Researcher: A tryptophan on one of the target's helices marks this binding site, with a phenylalanine in the loop just before it. The target is an LRAT domain-containing protein from Gammaproteobacteria, possibly just one domain of it: MSFLIGPFLKSFIDNVIKDTVIPVKGSVVYCGLFGYAEHSGIYIGDNKIVHLDGSGIIEVVSPQQFIERLSGLNPAMSIYVSCNGSSATGTNTIAKRAKKMVGKSRKYHVILDNCHQFTSGCITGNFDNADNFLWMLKSTAGNKLSTNKWRVWERKYSS

The starting design is a 65-residue minibinder: QRRDRDDDRNDADDAEDRRRNRAMLLALLRDLRARARDPRLSRRARREARRRIVRARRILRGVDA

In silico complex, binder last:
């Protein structure tokens, strides 16, 4: 019986090593547990993310704080970054829009008025949108930010 | 086989997430409709429930489109 260990190992190495990325200003980021608990925000540079917190406050957090707000004690959770192929997508315009919102309050409801709606608003400039689920946000990033892949943020290799 | 790639997780799980999100939204709508009809709640609370129904249906149209 021929066992294809080599191709599988290369595929796993390629997916792990080649599929990591460092975000750029205005990149969309998310973390989540396979659709059970999902959270998104905007990378603004300098290892900082702007997000709408569950308290209804738009704030700046570190990548670790971003994960902790969702998972509590699961520090191994990956953060995914919007990409076109192997390169992170994002614009300075999106980062500036997110920064201008810091310190403001919004209604928060896990379904009706949530972080994904805020994140989509940063992409498009329309914060009165209905992109309240992660897959809708991904569609908007595809259409508006040329995003066709989501790759793991390699935080050990900060640039 | 796409399960060995980062984007396999994103694509395949998006379809399952869509079904789960739709079910959650329909359950929320059921609760909001019950609240909007509940005479034990204040007029303000029933009005807020109706506003949330409108919001939820808008999101549902996006799910079903």
């Amino acid at each position: 019986m021929s066992f294809l260990i080599g191709p599988f190992l290369k595929s796993f190495i390629d997916n792990v090593i080649k599929d990591t990325v460092i975000p750029v200003k205005g990149s969309v980021v998310y973390c989540g547990l396979f659709g059970y608990a999902e959270h998104s925000g905007i990378y603004i540079g300098d290892n900082k993310i702007v997000h709408l917190d569950g308290s209804g406050i738009i704030e700046v957090v570190s990548p670790q704080q971003f994960i902790e707000r969702l998972s509590g004690l699961n520090p191994a959770m990956s953060i995914y970054v919007s990409c076109n192929g192997s390169s992170a997508t994002g614009t300075n315009t999106i980062a500036k829009r997110a920064k201008k919102m810091v310190g403001k309050s919004r209604k928060y409801h896990v379904i009706l008025d949530n972080c994904h709606q805020f994140t989509s608003g940063c992409i498009t400039g329309n914060f009165d949108n209905a992109d309240n689920f992660l897959w809708m946000l991904k569609s908007t990033a595809g259409n508006k930010l040329s995003t066709n892949k989501w790759r793991v943020w390699e935080r050990k290799y900060s640039s | 086989q796409r399960r060995d790639r980062d984007d396999d997780r994103n694509d395949a799980d998006d379809a399952e997430d869509r079904r789960r999100n739709r079910a959650m939204l329909l359950a929320l709508l059921r609760d909001l409709r019950a609240r909007a009809r509940d005479p034990r709640l204040s007029r303000r609370a029933r009005r807020e429930a109706r506003r949330r129904i409108v919001r939820a249906r808008r999101i549902l149209r996006g799910v079903d489109a």

How does it sit?

Modeller: Every structure and outcome here is a computational prediction, with no experimental measurement behind it. The binder's two helices lie against the target's Trp135, Phe133, Ile111 and Leu112, and a charged loop precedes the first helix. Each variant is compared with the reference, meaning the best design so far.

Researcher: The first variant combines Arg9Pro and Arg55Gln. Loop residue Arg9 rests on the target's Phe34. Arg55, in the second helix, lies against the target's Leu112 and hydrogen-bonds to the Leu112 and Asn129 backbones and to Gln117 and Asn132. True or false: the variant is predicted to bind less well than the reference.

Modeller: True, so the reference stays. The pose shifts and Pro9 has no steady contact. Gln55 still touches Leu112 and hydrogen-bonds to the target's Asp113, which also pairs with the binder's Arg52, but the original hydrogen bonds are gone. That loss is a plausible cause, though the proline may contribute.

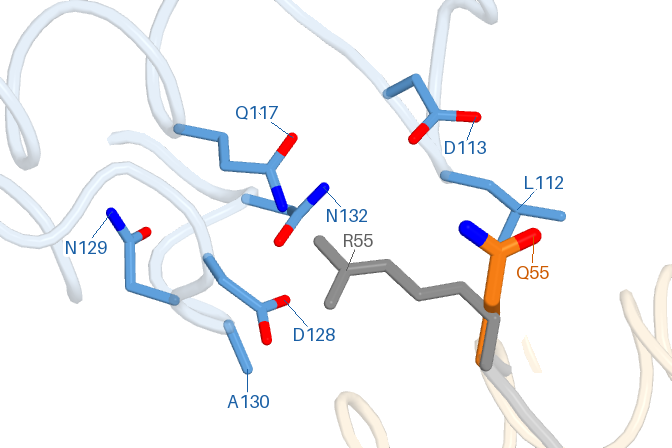
Arg55Gln near the target's Leu112, Asp113, Gln117 and Asn132, with the old side chain gray, the new one orange and target residues blue. Dashes in these pictures mark polar contacts in a single prediction; the text counts only contacts that most of the models share.

Researcher: Asp4, in the loop, has no steady partner, while Arg52, in the second helix, leans on the target's Leu112. Does Asp4Lys with Arg52Gln retain, exceed or fall short of the reference's predicted binding?

Modeller: It falls short and is dropped. Lys4 finds no lasting partner and Gln52 still meets Leu112. The binder's Arg55 gains a salt bridge with Asp113 but loses its hydrogen bonds to Leu112, Gln117 and Asn129. That indirect damage may explain the result, and either substitution could be responsible.

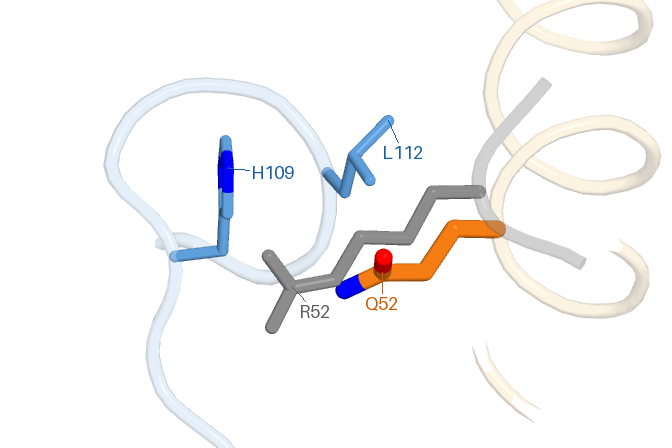
Arg52Gln beside the target's His109 and Leu112.

Researcher: Loop residue Asn10 only grazes the target's Lys138 and Trp150. Does Asn10Ile make the modelled association less stable?

Modeller: No, predicted stability is about the same, and the reference stands. Ile10 makes no steady contact, so its hydrophobic side chain apparently has little to bury against. The pose shifts, with the binder's Arg55 pairing with Asp113 and Arg58 settling against Asp128, for no net gain.

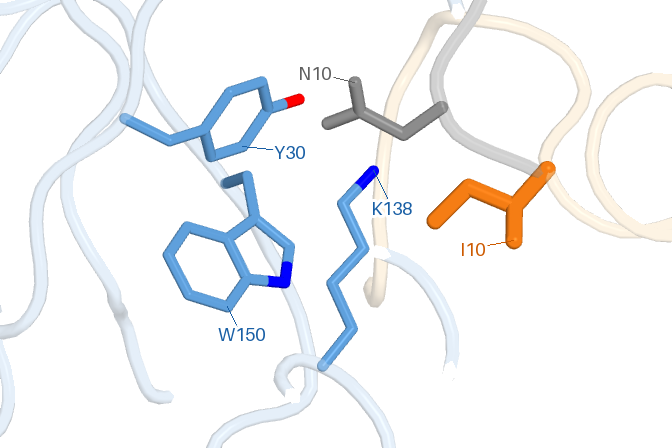
Asn10Ile with the target's Tyr30, Lys138 and Trp150.

Researcher: Asp17, in the first helix, sits near a like charge, the target's Glu38. Would swapping the reference for Asp17Asn improve our hit?

Modeller: No, it's predicted to be a lateral change and isn't kept. The neutral Asn17 hydrogen-bonds to Glu38, while the binder's Arg20 gains a hydrogen bond to Tyr36 and Arg55 a salt bridge to Asp113. The chemistry looks better, so perhaps the repulsion costs little to begin with.

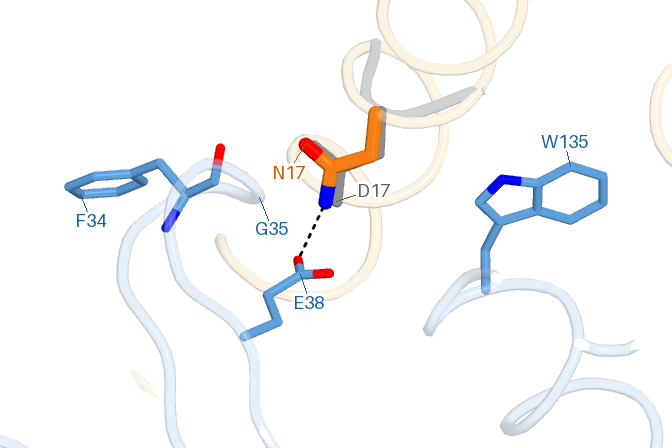
Asp17Asn with the target's Phe34, Gly35, Glu38 and Trp135.

Researcher: Asn10Thr comes with Arg58Phe. Asn10 has only its glancing contacts. Arg58, in the second helix, lies on the target's Ala130 and holds Asp128 by a salt bridge and a backbone hydrogen bond. True or false: predicted binding falls below the reference's.

Modeller: False; it's predicted to bind better, and this becomes the reference. Thr10 has no steady contact, while Phe58 lies against the target's Asn129 and Ala130. The binder's Arg55 pairs with Asp113, and Ile59 loses touch with Phe133. A ring covering that loop may be worth more than an exposed salt bridge, but neither substitution is tested alone.

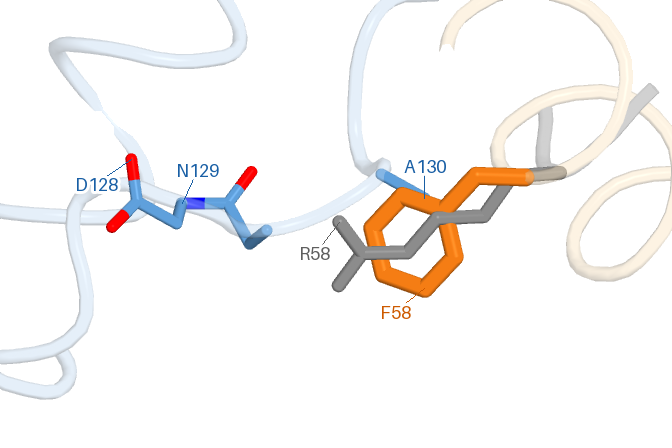
Arg58Phe beside the target's Asp128, Asn129 and Ala130.

Researcher: Arg55 now has its original hydrogen bonds and Leu112 contact, plus the salt bridge to the target's Asp113. Does Arg55Ile retain, exceed or fall short of the reference's predicted binding?

Modeller: It falls far short and is discarded. No reliable pose emerges, so there are no new contacts to describe. Isoleucine is short, uncharged and cannot hydrogen-bond through its side chain, which probably leaves this polar patch unsatisfied.

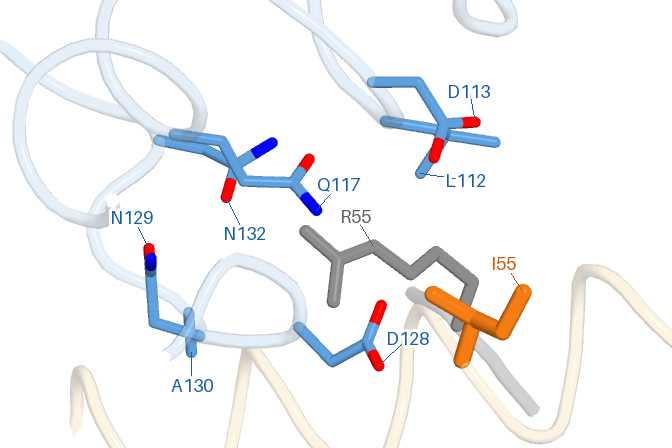
Arg55Ile laid onto the earlier design's pose, with the target's Leu112, Asp113, Gln117, Asn129 and Asn132.

Researcher: In the reference, loop residue Arg5 rests against the target's Asp19. Does Arg5Asn destabilize the predicted association?

Modeller: No, modelled stability hardly changes, and Arg5 stays. Asn5 only brushes the target's Asp19 and Trp150, which suggests that the arginine's contact carries little weight despite the opposite charges.

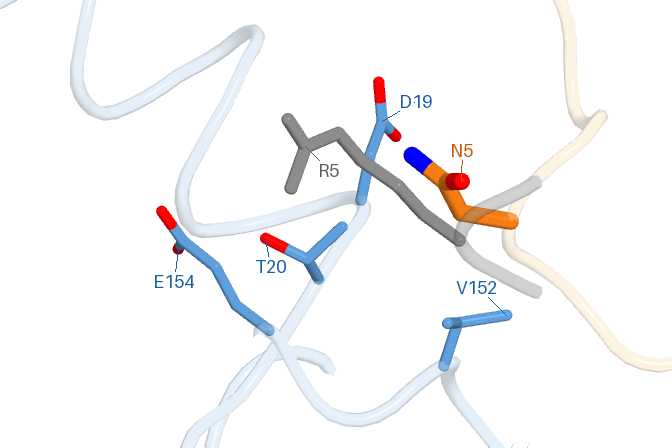
Arg5Asn with the target's Asp19, Thr20, Val152 and Glu154.

Researcher: Asn21, in the first helix, lies against the target's Phe133 and hydrogen-bonds to Trp135. Would moving to Asn21Tyr improve our hit?

Modeller: No, it's a large predicted setback, and we keep Asn21. The variant cannot be placed on the target with confidence. Aromatic neighbours might seem to invite another ring, but tyrosine is probably too bulky here and unable to reproduce the asparagine's hydrogen bond.

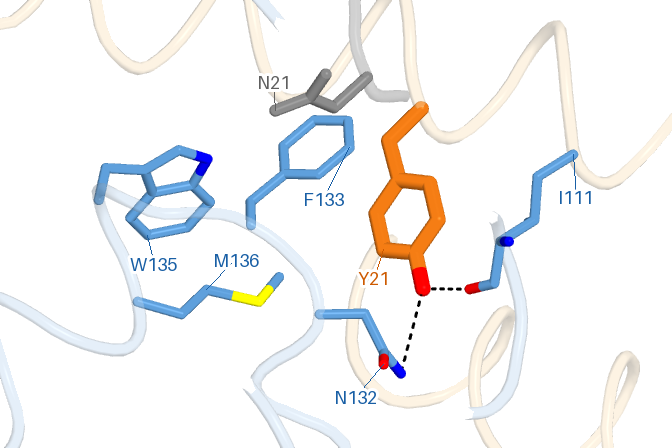
Asn21Tyr among the target's Ile111, Phe133, Trp135 and Met136.

Researcher: Asp14, in the first helix, has no steady contact in the reference. Gly62, in the second, skims the target's Trp135 and Met136. True or false: with Asp14Glu and Gly62Ala, the binder is expected to bind less well.

Modeller: False; predicted binding improves, and both substitutions enter the reference. Glu14 forms a salt bridge with the target's Lys138, presumably thanks to its longer reach. Ala62 lightly touches Ala130 and Met136. Both new residues also favor helices more than the old ones, so the gain could come from either position.

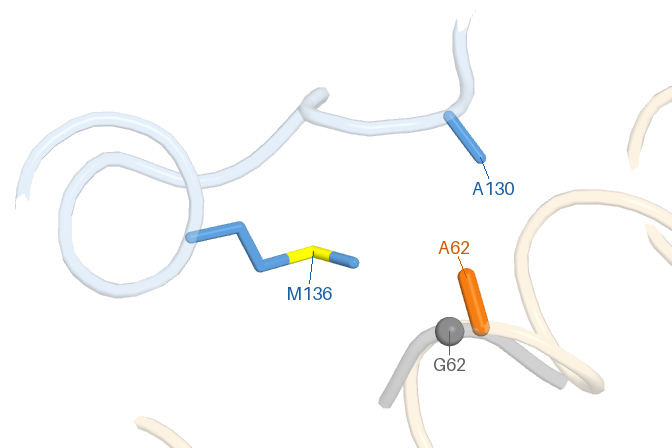
Gly62Ala near the target's Ala130 and Met136.

Researcher: Arg20, in the first helix, now just grazes the target's Gly35 and Tyr36, while Arg55 holds its polar network. Does Arg20His with Arg55Glu retain, exceed or fall short of the reference's predicted binding?

Modeller: It falls far short, with no dependable pose, and is rejected. Glutamate would bring a negative charge toward the target's Asp113 and toward backbone oxygens that need donors. That fits the other replacements of Arg55, although His20 may add to the damage.

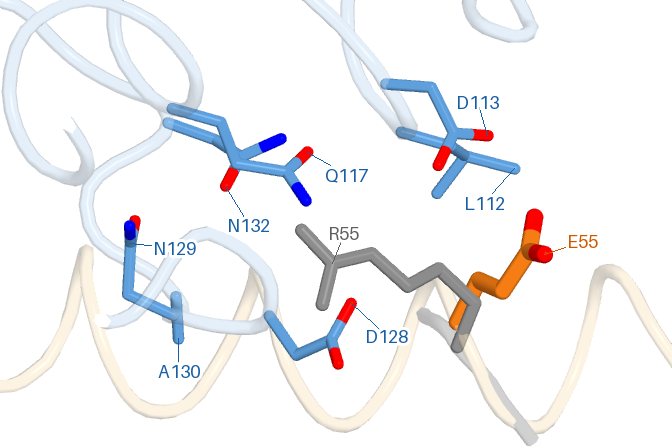
Arg55Glu laid onto the earlier design's pose, with the target's Leu112, Asp113, Gln117, Asn129 and Asn132.

Researcher: Arg20Phe is paired with Ile59Val. Arg20 has those same light contacts, and Ile59, in the second helix, fits against the target's Leu112 and Asn132. Is the modelled association less stable?

Modeller: Yes, it's predicted to be much less stable, so the reference holds. No convincing pose is found. The smaller valine could leave a gap, or Arg20 could matter more than its contacts imply. Both variants that replace Arg20 fare badly, but each carries another substitution.

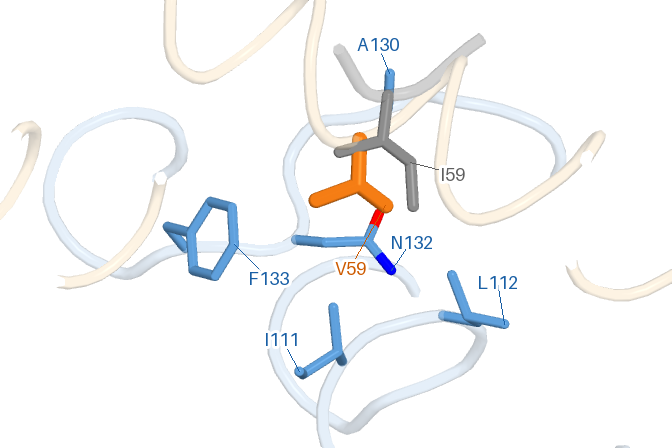
Ile59Val laid onto the earlier design's pose, with the target's Leu112, Asn132 and Phe133.

Researcher: In the first helix, Glu14 pairs with the target's Lys138 and Arg18 lies against Trp135. Would Glu14Leu with Arg18His improve our hit?

Modeller: No, the prediction is a severe setback, and neither is kept. The binder has no trustworthy placement. Leucine cannot form the salt bridge, and histidine lacks arginine's long reach across the tryptophan. Either loss, or both, could be the cause.

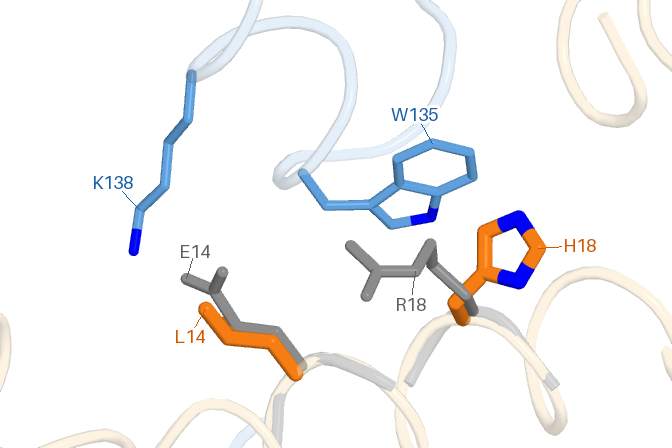
Glu14Leu and Arg18His laid onto the earlier design's pose, with the target's Trp135 and Lys138.

Researcher: Asp4 now brushes the target's Tyr80 and Val152, and Phe58 rests on Ala130. True or false: Asp4Val with Phe58Trp lowers predicted binding.

Modeller: False; it's predicted to bind about as well, and the reference is unchanged. Val4 has no steady partner, while Trp58 spreads over the target's Asp128, Asn129 and Ala130. The position seems to have room for a larger ring without clearly rewarding it.

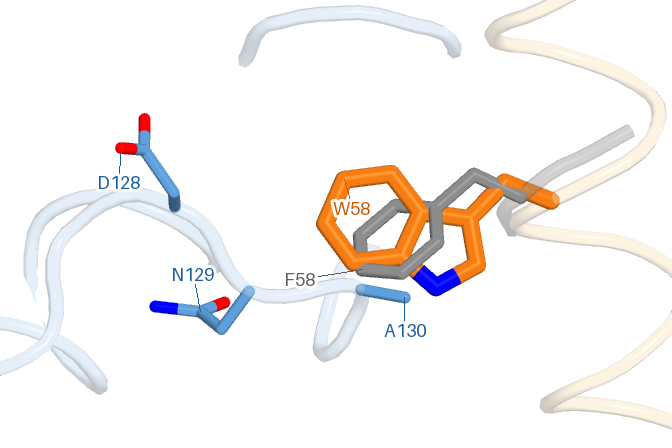
Phe58Trp beside the target's Asp128, Asn129 and Ala130.

Researcher: Loop residue Asp8 makes no lasting contact with the target. Does Asp8Gly retain, exceed or fall short of the reference's predicted binding?

Modeller: It exceeds it and becomes the reference. Gly8 has no steady contact either, but the binder's Asp7 gains packing against Tyr30, while Asp6 loses a salt bridge with Arg151. Glycine's flexibility may let the loop settle better, or removing a charge from an acidic run may help. The contacts alone don't decide it.

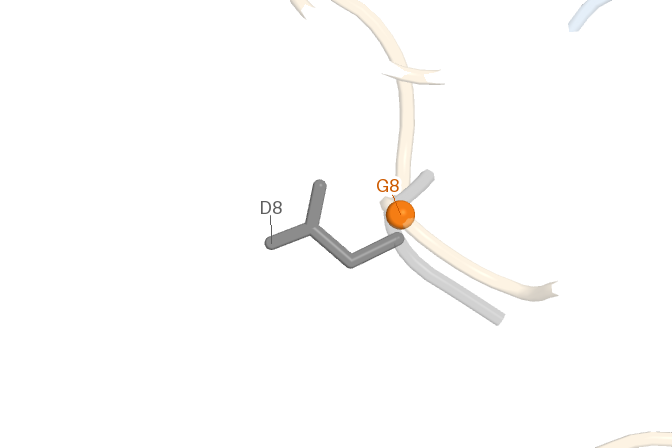
Asp8Gly, with no target residue close enough to be drawn.

Researcher: Met24, in the first helix, lies on the target's Ile111, and Ala62 lightly touches Ala130 and Met136. Does Met24Pro with Ala62Val make the modelled association less stable?

Modeller: Yes, far less stable in the prediction, and the pair is dropped. No credible pose appears. Proline would be expected to disrupt the helix and give up methionine's hydrophobic contact, though the branched valine might also crowd its neighbours.

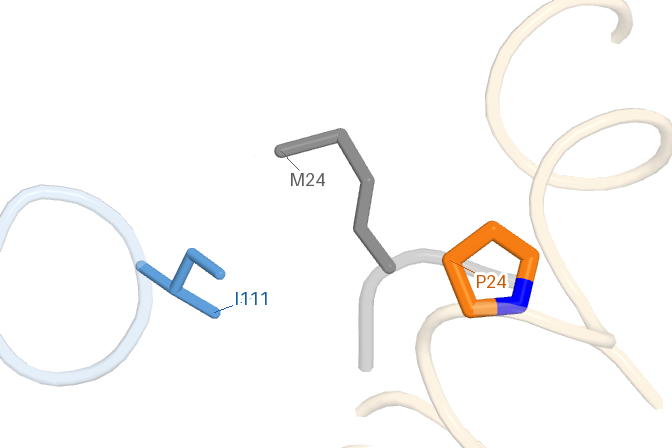
Met24Pro laid onto the earlier design's pose, with the target's Ile111.

Researcher: Arg9 still rests on the target's Phe34. Would swapping the reference for Arg9Tyr improve our hit?

Modeller: No, it's a sideways move in the prediction and isn't adopted. Tyr9 lies against the target's Phe34, Trp135 and Lys138. The binder's Glu14 gains contact with Trp135, Leu25 with Phe133 and Phe58 with Asn129, but Glu14 loses its salt bridge to Lys138. The gains and the loss may roughly cancel.

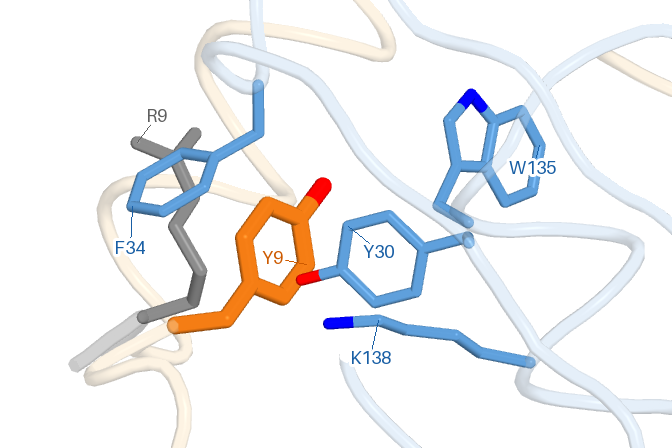
Arg9Tyr with the target's Tyr30, Phe34, Trp135 and Lys138.

Researcher: Which design comes out best overall?

Modeller: The one carrying Asp8Gly, Asn10Thr, Asp14Glu, Arg58Phe and Gly62Ala. It has a confidently modelled interface and is predicted to bind far better than the start: QRRDRDDGRTDADEAEDRRRNRAMLLALLRDLRARARDPRLSRRARREARRRIVRARFILRAVDA

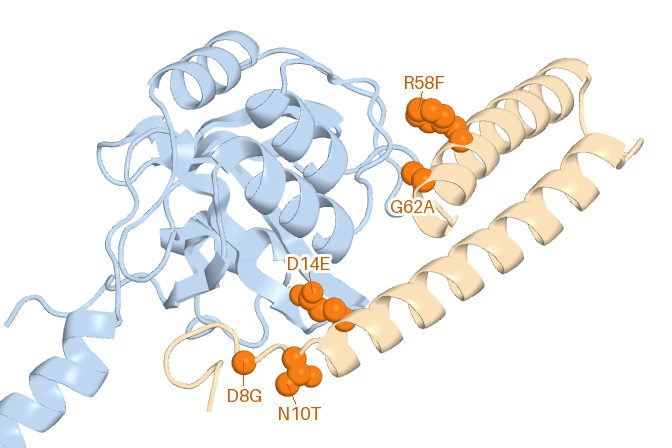
The final complex, with the target pale blue, the binder pale orange and the side chains that differ from the start as orange spheres.

Researcher: So what does this target want from a binder?

Modeller: The predictions most clearly favor keeping two binder residues. One is Arg55, a long, positive hydrogen-bond donor for the target's polar patch around Asp113, Gln117 and Asn132. The other is Asn21, small and polar against Phe133 and Trp135.

Around them, the modelled interface uses the binder's hydrophobic Met24, Leu28, Ile59 and Val63 to cover the target's Ile111, Leu112, Phe133 and Met136, with Arg18 on Trp135 and Arg52 on Leu112. In the binder's loop, glycine is favored at 8, next to an Asp7 that engages Tyr30, Tyr80, Lys138 and Trp150. An aromatic ring at 58, glutamate at 14 and alanine at 62 also appear suitable, though each arrives as part of a pair.

The predictions argue against short, hydrophobic or acidic replacements at 55, a bulky ring at 21 and, probably, proline within the first helix. They also suggest caution in changing Arg18, Arg20, Arg52 or Ile59. Extra contacts alone, as at 9 and 17, bring no clear predicted gain.